Researcher: The target is GK19388 from Drosophila willistoni.

Target sequence: MGAHLASPHNFKEFNHLREVANKRRSYWLDINDLGKEGEYVSETTGMPSDFLLFQPNEPRNLNDSQHCIRLVDSEMDDEVCSSKFYFICELY

Starting minibinder: RRELLPVDPPPSDIPPGAEFIAPVPPLDPDDPEPRYAVARKVRGRLRVVAVNVSEEEARRLLR

In silico complex, binder last:
Amino acid sequence: MGAHLASPHNFKEFNHLREVANKRRSYWLDINDLGKEGEYVSETTGMPSDFLLFQPNEPRNLNDSQHCIRLVDSEMDDEVCSSKFYFICELY
Amino acid sequence: RRELLPVDPPPSDIPPGAEFIAPVPPLDPDDPEPRYAVARKVRGRLRVVAVNVSEEEARRLLR
Repeated sequence: MGAHLASPHNFKEFNHLREVANKRRSYWLDINDLGKEGEYVSETTGMPSDFLLFQPNEPRNLNDSQHCIRLVDSEMDDEVCSSKFYFICELY
Repeated sequence: RRELLPVDPPPSDIPPGAEFIAPVPPLDPDDPEPRYAVARKVRGRLRVVAVNVSEEEARRLLR
């Protein structure tokens, strides 16, 4: 069975993730700017992310150390990539 | 339709680059065998290795 980390490409797909996610939990998405700060790419496609919906005042990139994107409180936020969060597998 | 499978974080500290196993609900609810997902962190990126595998297969995938 093939799977990858959740990879929303539009608002409809993002809403599907929000439906399965516990609002108070953090879940990793396949989006990061590890290659170049401020350039968020989808690890699934290797291309710039088609869809971003950050919480107000995000991304902050605190201490230049937050490069991975999580789903939390039904929106996106940047966090330290080594953080221990839930994640969602997208099956294909 | 793509199916979404939320996975709990690993219960213990995992060394960087290590693969880990997490239990998941079976894709076939009539399957009595416990099912697992296998994932790893690669240079800070979470990568899914496998889902819906037996414990034996999950252990075989570990490094």

Modeller: All structures and outcomes here are computed predictions, plausible but unverified by measurement.

Researcher: Binder V48 lies against target A3, H4, L5 and C89. Would the V48W variant bind the target weaker than the starting design, or stronger?

Modeller: Much weaker, most likely. No reliable bound arrangement emerges, perhaps because tryptophan is too bulky for the space valine fills. The starting design remains the running best.

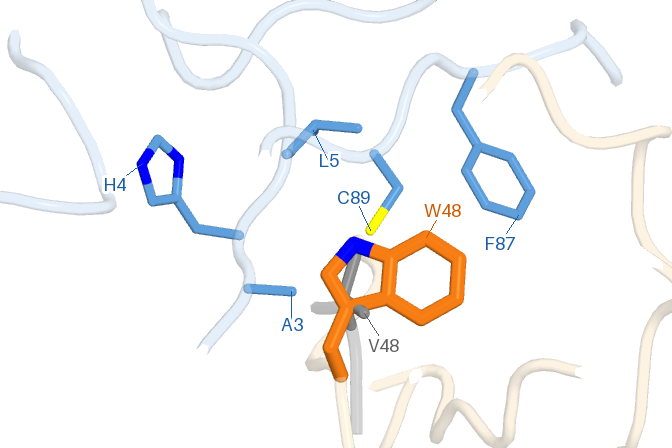
V48W beside target A3, H4, L5 and C89, with the old side chain gray, the new one orange and target residues blue. The close-ups each come from a single predicted structure, whose polar contacts are dashed; the text counts only contacts that most of the models share.

Researcher: Binder S12, in a loop, only grazes target K84. Does S12H leave binding intact?

Modeller: Yes, predicted binding is essentially untouched. Histidine also just brushes K84, which suggests a peripheral position. Serine stays.

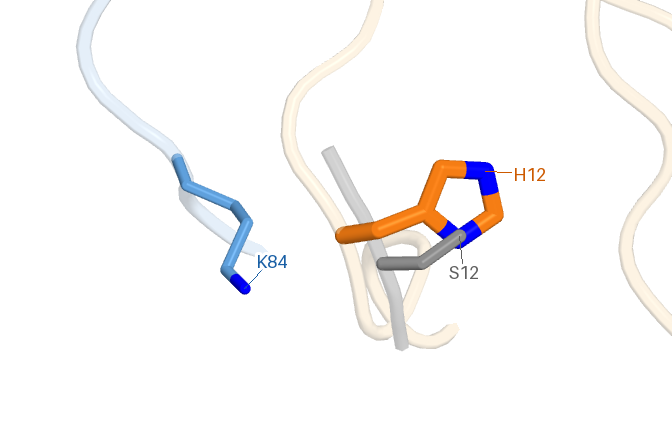
S12H beside target K84.

Researcher: In the binder's first strand, L5 shares a backbone hydrogen bond with target C89, and P6 rests on target V20. In the third, K41 hydrogen-bonds to the backbone of target C81. Judge the L5V, P6E, K41L variant: does binding drop?

Modeller: No, it is predicted to climb, making this candidate the running best. V5 keeps the backbone bond and touches target L91, while L41 has no lasting contact. E6 forms a salt bridge with target R25, hydrogen-bonds to Y27 and lies against Y27 and Y86. An acid plausibly suits this arginine and tyrosine patch, though the three mutations share the credit.

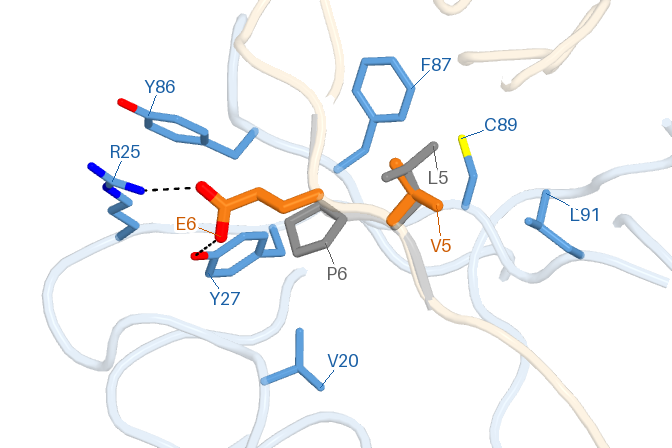
P6E and L5V with target R25, Y27, Y86, C89 and L91.

Researcher: Binder loop residues R2 and L27 meet target E90 and L91 respectively, the former through a salt bridge. L46, in the fourth strand, touches target W28 and F87. Would the R2F, L27R, L46Y variant bind less well than the running best?

Modeller: No, about as well, by prediction. F2 rests on target E90 without the bridge, R27 loses contact, and Y46 adds target L5. New salt bridges elsewhere may offset the losses. None of these mutations is kept.

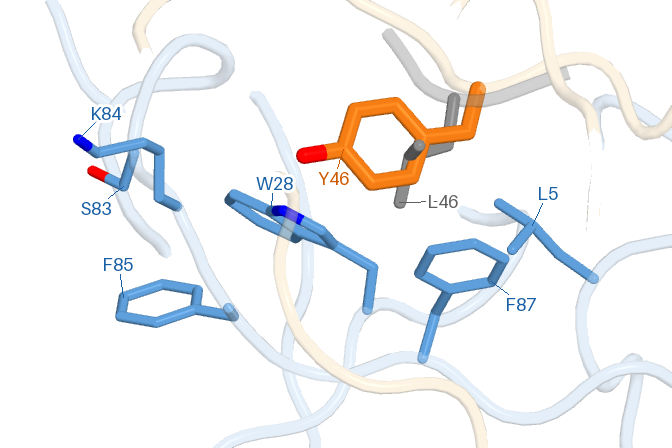
L46Y among target L5, W28 and F87.

Researcher: Binder E3 pairs its backbone with target L91 and leans against that residue. What's the binding verdict on E3F?

Modeller: Indifferent: no real change is predicted. F3 loses the packing but keeps the backbone bond, which may be what matters here. E3 stays.

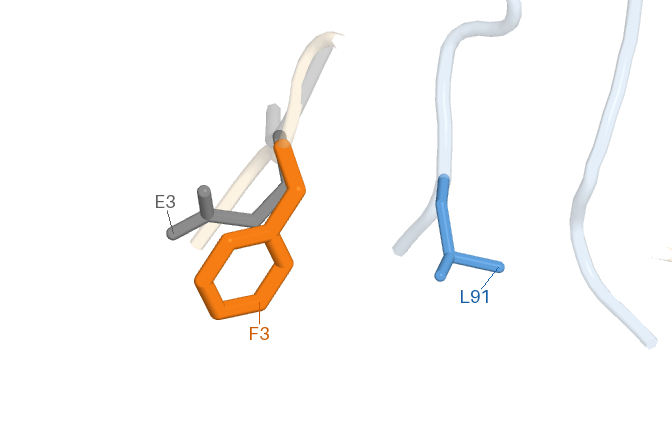
E3F beside target L91.

Researcher: Binder R1 has no lasting contact, L4 nestles among target H16, L17, V20, I88 and E90, and V7 both pairs with and rests on target F87. Would the R1Y, L4V, V7Y variant bind weaker than the running best, or stronger?

Modeller: Far weaker, most likely, with no dependable placement on the target, so it is dropped. Valine may underfill leucine's site, or tyrosine may crowd the strand pairing.

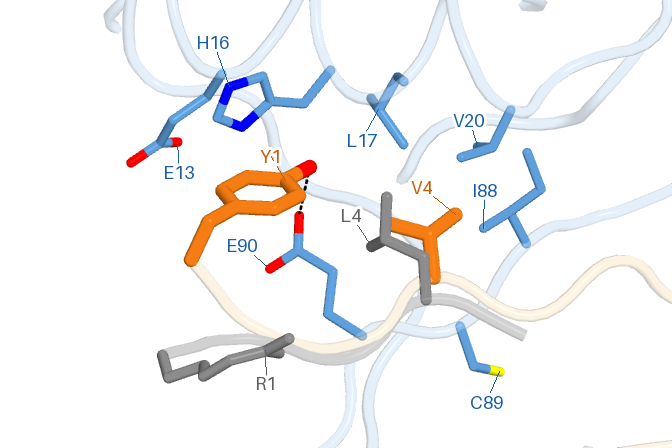
L4V and R1Y with target E13, H16, L17, V20 and I88.

Researcher: Binder E3 and V5 pair with target L91 and C89, E6 engages target R25, Y27 and Y86, and S12 grazes target K84. Do E3L, V5L, E6P and S12E together leave binding intact?

Modeller: No, they impair predicted binding and are set aside. The strand pairing survives and E12 gains a backbone hydrogen bond to target K84, but P6 returns to target V20. Leaving target R25 and Y27 without their acidic partner is a plausible cause.

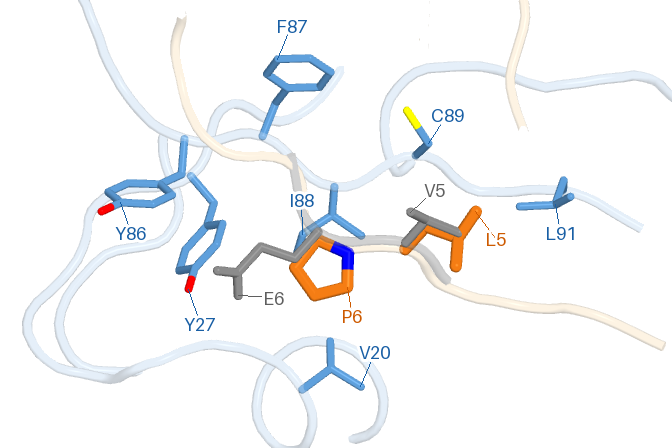
E6P and V5L with target V20, Y27, Y86, C89 and L91.

Researcher: Binder L4 fills the site around target V20, and P9 lies along target K84, F85 and Y86. In the fourth strand, R45 touches target L34 and bridges to E43, while V51 meets target A3, C89 and L91. Judge the L4M, P9S, R45A, V51T variant: does binding drop?

Modeller: Yes, it drops in the prediction, and the running best stands. M4 misses target V20, while S9 and A45 make only glancing contact. Lost packing and the missing salt bridge probably outweigh T51's new backbone bond with target M1.

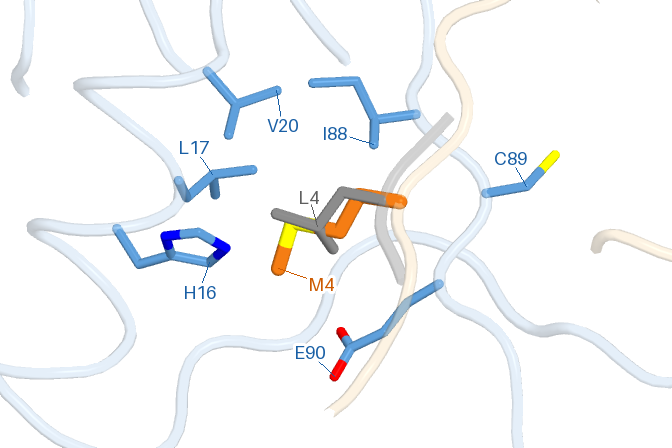
L4M among target H16, L17, V20, I88 and E90.

Researcher: Binder E6 holds target R25, Y27 and Y86. In the binder's loops, D8 skims target Y86 and F87, and P25 and P34 make no lasting contact. Would the E6P, D8L, P25E, P34R variant bind less well than the running best?

Modeller: No, it is expected to bind better, and becomes the running best. Binder E25 takes over E6's contacts, including the salt bridge to target R25 and the hydrogen bond to Y27. P6 rests on target Y27, L8 covers target Y86, and R34 stays clear. The acid can apparently come from either position, and this arrangement adds nonpolar cover for the tyrosines. No single mutation can be credited.

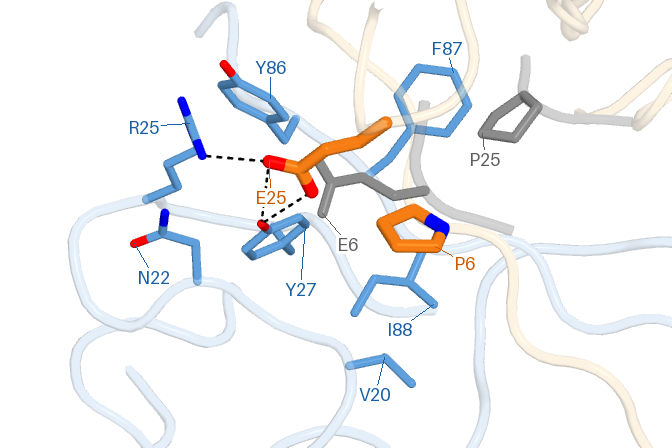
E6P and P25E with target V20, R25, Y27 and Y86.

Researcher: Binder R2 now bridges to target E13 and E90 and touches Y92. P6 meets target Y27, and P9 meets target F85 and Y86. What's the binding verdict on R2K, P6S and P9W together?

Modeller: Unfavorable: much weaker predicted binding, so they are discarded. K2 bridges only to target E90, S6 hardly reaches Y27, and W9 leaves Y86 for K84 and F87 while keeping F85. Binder E25 also loses its hydrogen bond to target Y27, so a loosened hold on the tyrosines may be responsible.

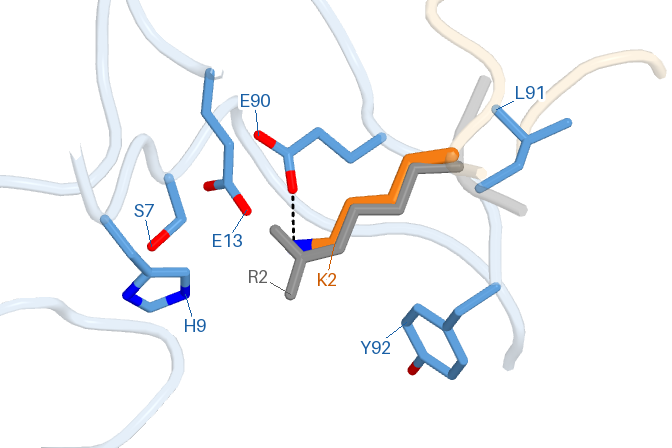
R2K near target E13, E90 and Y92.

Researcher: Binder L4 sits between the target's helix and I88, and P9 on target F85 and Y86. A39, in the third strand, brushes target F87, and L46 touches target L5, W28 and F87. Would the L4M, P9M, A39F, L46F variant bind weaker than the running best, or stronger?

Modeller: Much weaker, most likely, and it is not kept. M9 adds target K84 and F39 presses on target F87 and C89, but M4 loses target L17, F46 loses target L5, and P6 leaves target Y27. The added bulk may disturb a close fit.

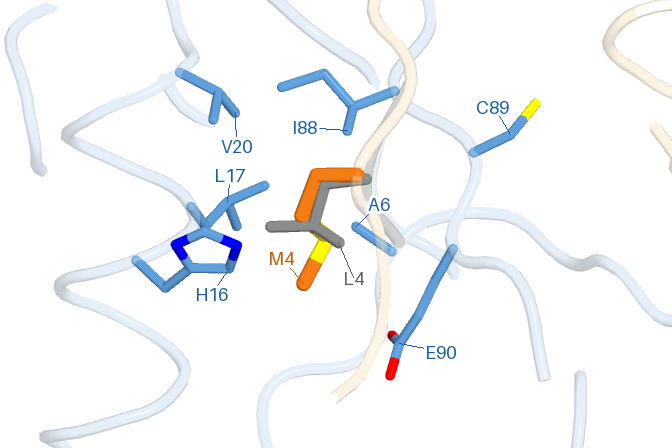
L4M with target A6, H16, L17, V20 and I88.

Researcher: Binder V5 pairs with target C89, L8 covers target Y86, E25 engages target R25, Y27 and Y86, and R34 has no steady partner. Do V5L, L8D, E25P and R34P together leave binding intact?

Modeller: No, they impair modelled binding, so the running best stands. Binder L5 still pairs and D8 still meets target Y86, but P25 makes no lasting contact and P6 leaves target Y27. This again points to the acid, without isolating it.

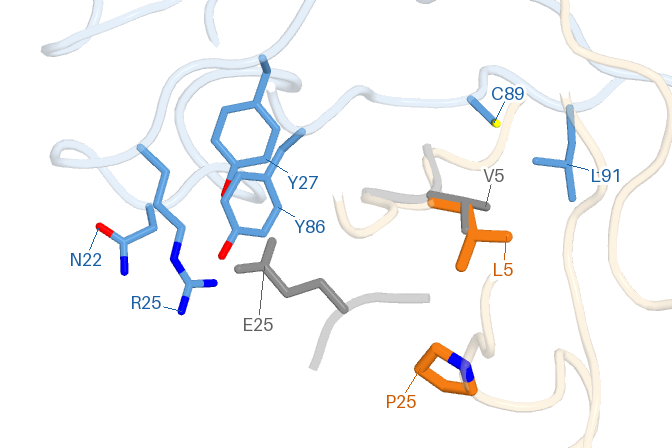
V5L and E25P with target R25, Y27, Y86 and C89.

Researcher: Binder V7 pairs with target F87, P9 lies on target F85 and Y86, and E25 bridges to target R25. Judge the V7A, P9I, E25Y variant: does binding drop?

Modeller: Yes, predicted binding drops sharply, and the candidate is discarded. There is no trustworthy complex to inspect, but alanine offers less packing surface and tyrosine lacks the negative charge, so either could contribute.

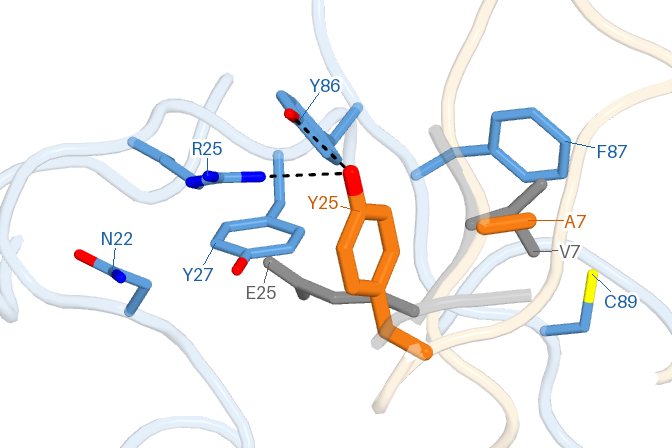
E25Y and V7A with target R25, Y27, Y86 and F87.

Researcher: Binder R1 skims target L91 and Y92, V7 holds target F87, P10 rests on target K84, and R47 has no lasting contact. Would the R1K, V7I, P10W, R47V variant bind less well than the running best?

Modeller: Yes, far less well by prediction, so nothing carries forward. K1 and V47 change little, I7 adds target C89, and W10 adds target W28 and F87. Yet target Y27 loses both P6's packing and E25's hydrogen bond. The larger side chains may shift the binder away from it.

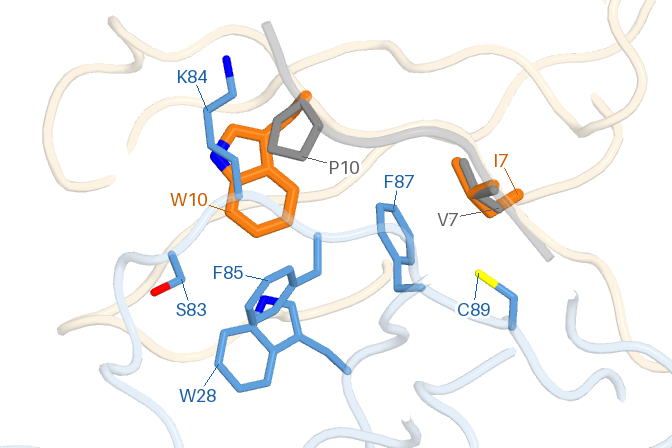
P10W and V7I with target W28, K84, F87 and C89.

Researcher: Binder R2 contacts target E13, E90 and Y92, A39 grazes target F87, and V48 meets target A3, H4 and C89. What's the binding verdict on R2Y, A39P and V48M together?

Modeller: Unfavorable: far weaker computed binding, with no convincing docked structure, so they are dropped. Proline lacks a backbone NH and could break the third strand, while methionine might crowd position 48.

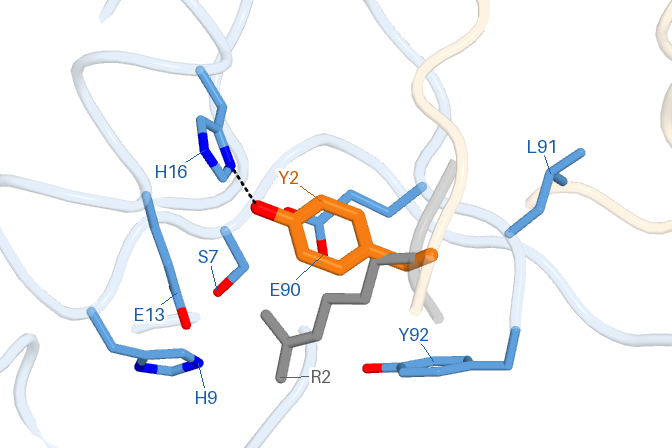
R2Y near target E13, H16, E90 and Y92.

Researcher: Binder R2 has salt bridges to target E13 and E90 and leans on Y92. Would the R2M variant bind weaker than the running best, or stronger?

Modeller: Stronger, most likely, and it becomes the running best. M2 gives up the bridges but still lies against target E13 and E90, and gains a backbone hydrogen bond to target H16. Binder V51 regains target A3. Exposed salt bridges often contribute little because water competes for the charges, and a slim, uncharged side chain may settle better here.

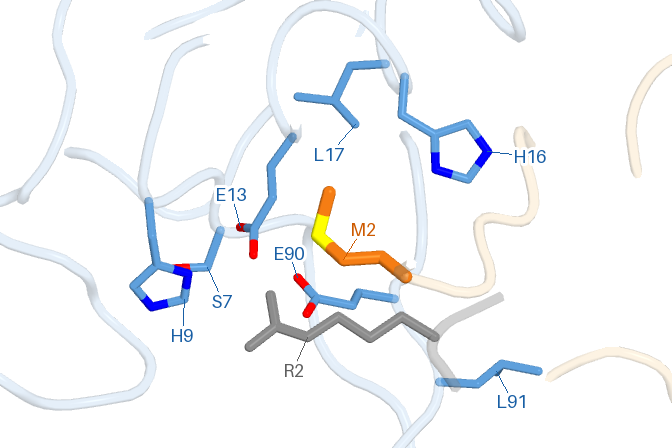
R2M near target E13, H16 and E90.

Researcher: Binder S12 still only brushes target K84. Does S12Q leave binding intact?

Modeller: Yes, essentially untouched in the prediction. Glutamine makes the same faint contact, as histidine does, so the position appears tolerant. Serine is retained.

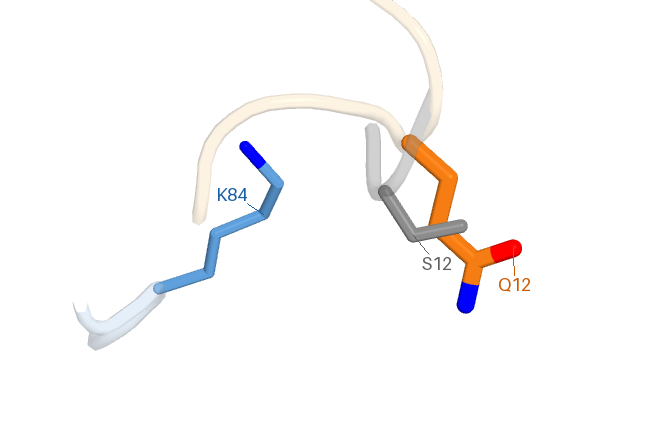
S12Q beside target K84.

Researcher: Binder E3 pairs with target L91, L8 covers target Y86, and F20, in the second strand, rests on target F87. Judge the E3F, L8I, F20M variant: does binding drop?

Modeller: Yes, it is expected to drop steeply, with no reliable binding geometry, and the candidate is set aside. E3F alone is neutral in an earlier design, so suspicion falls on isoleucine's different branching or the loss of F20's ring, though no contacts are available to settle it.

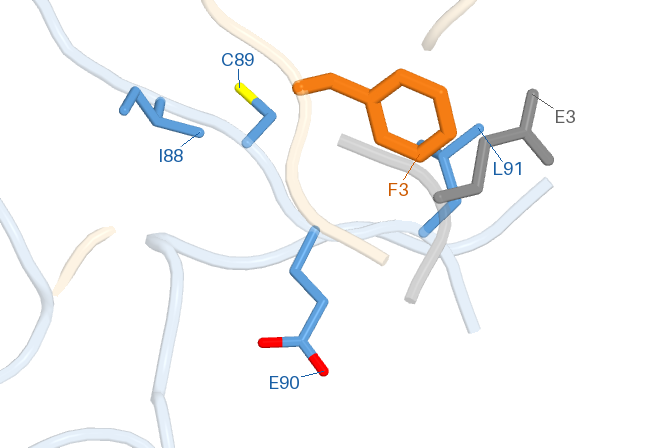
E3F, with the variant laid onto the earlier design's pose, near target I88, C89, E90 and L91.

Researcher: Which design is best overall?

Modeller: The one carrying R2M, L5V, D8L, P25E, P34R and K41L. It is predicted to bind far better than the start, with moderate confidence in its interface.

Final sequence: RMELVPVLPPPSDIPPGAEFIAPVEPLDPDDPERRYAVARLVRGRLRVVAVNVSEEEARRLLR

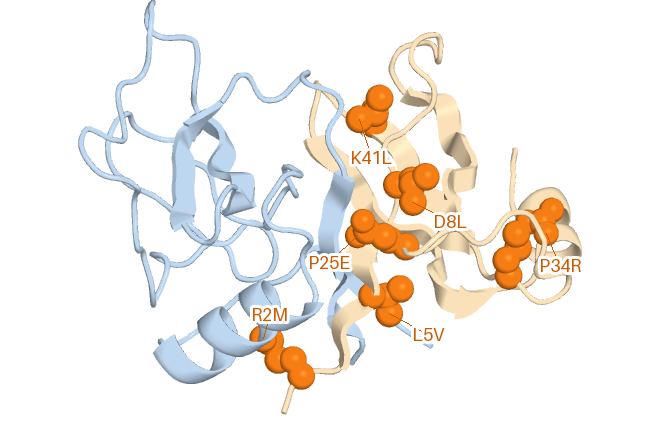
The whole final complex, with the target pale blue, the binder pale orange and side chains that differ from the start as orange spheres.

Researcher: What does this target want from a binder?

Modeller: The predictions favor a strand whose positions 3, 5 and 7 pair through the backbone with target L91, C89 and F87. Along it, they favor methionine at 2, leucine at 4 against the target's helix, and compact valines at 5 and 7. They also favor a glutamate facing target R25 and Y27, supplied from position 6 or, in the best design, 25, with binder P6, L8 and P9 covering target Y27 and Y86.

Nonpolar binder residues F20, L46, V48 and V51 complete the packing, and R45 complements target E43. Position 12 seems permissive. The predictions argue against tryptophan at 48 and against removing the acid without a replacement. More tentatively, since those mutations come in groups, they discourage replacing L4, V7, P9 or F20, adding bulk at 10 or 39, and putting proline at 39.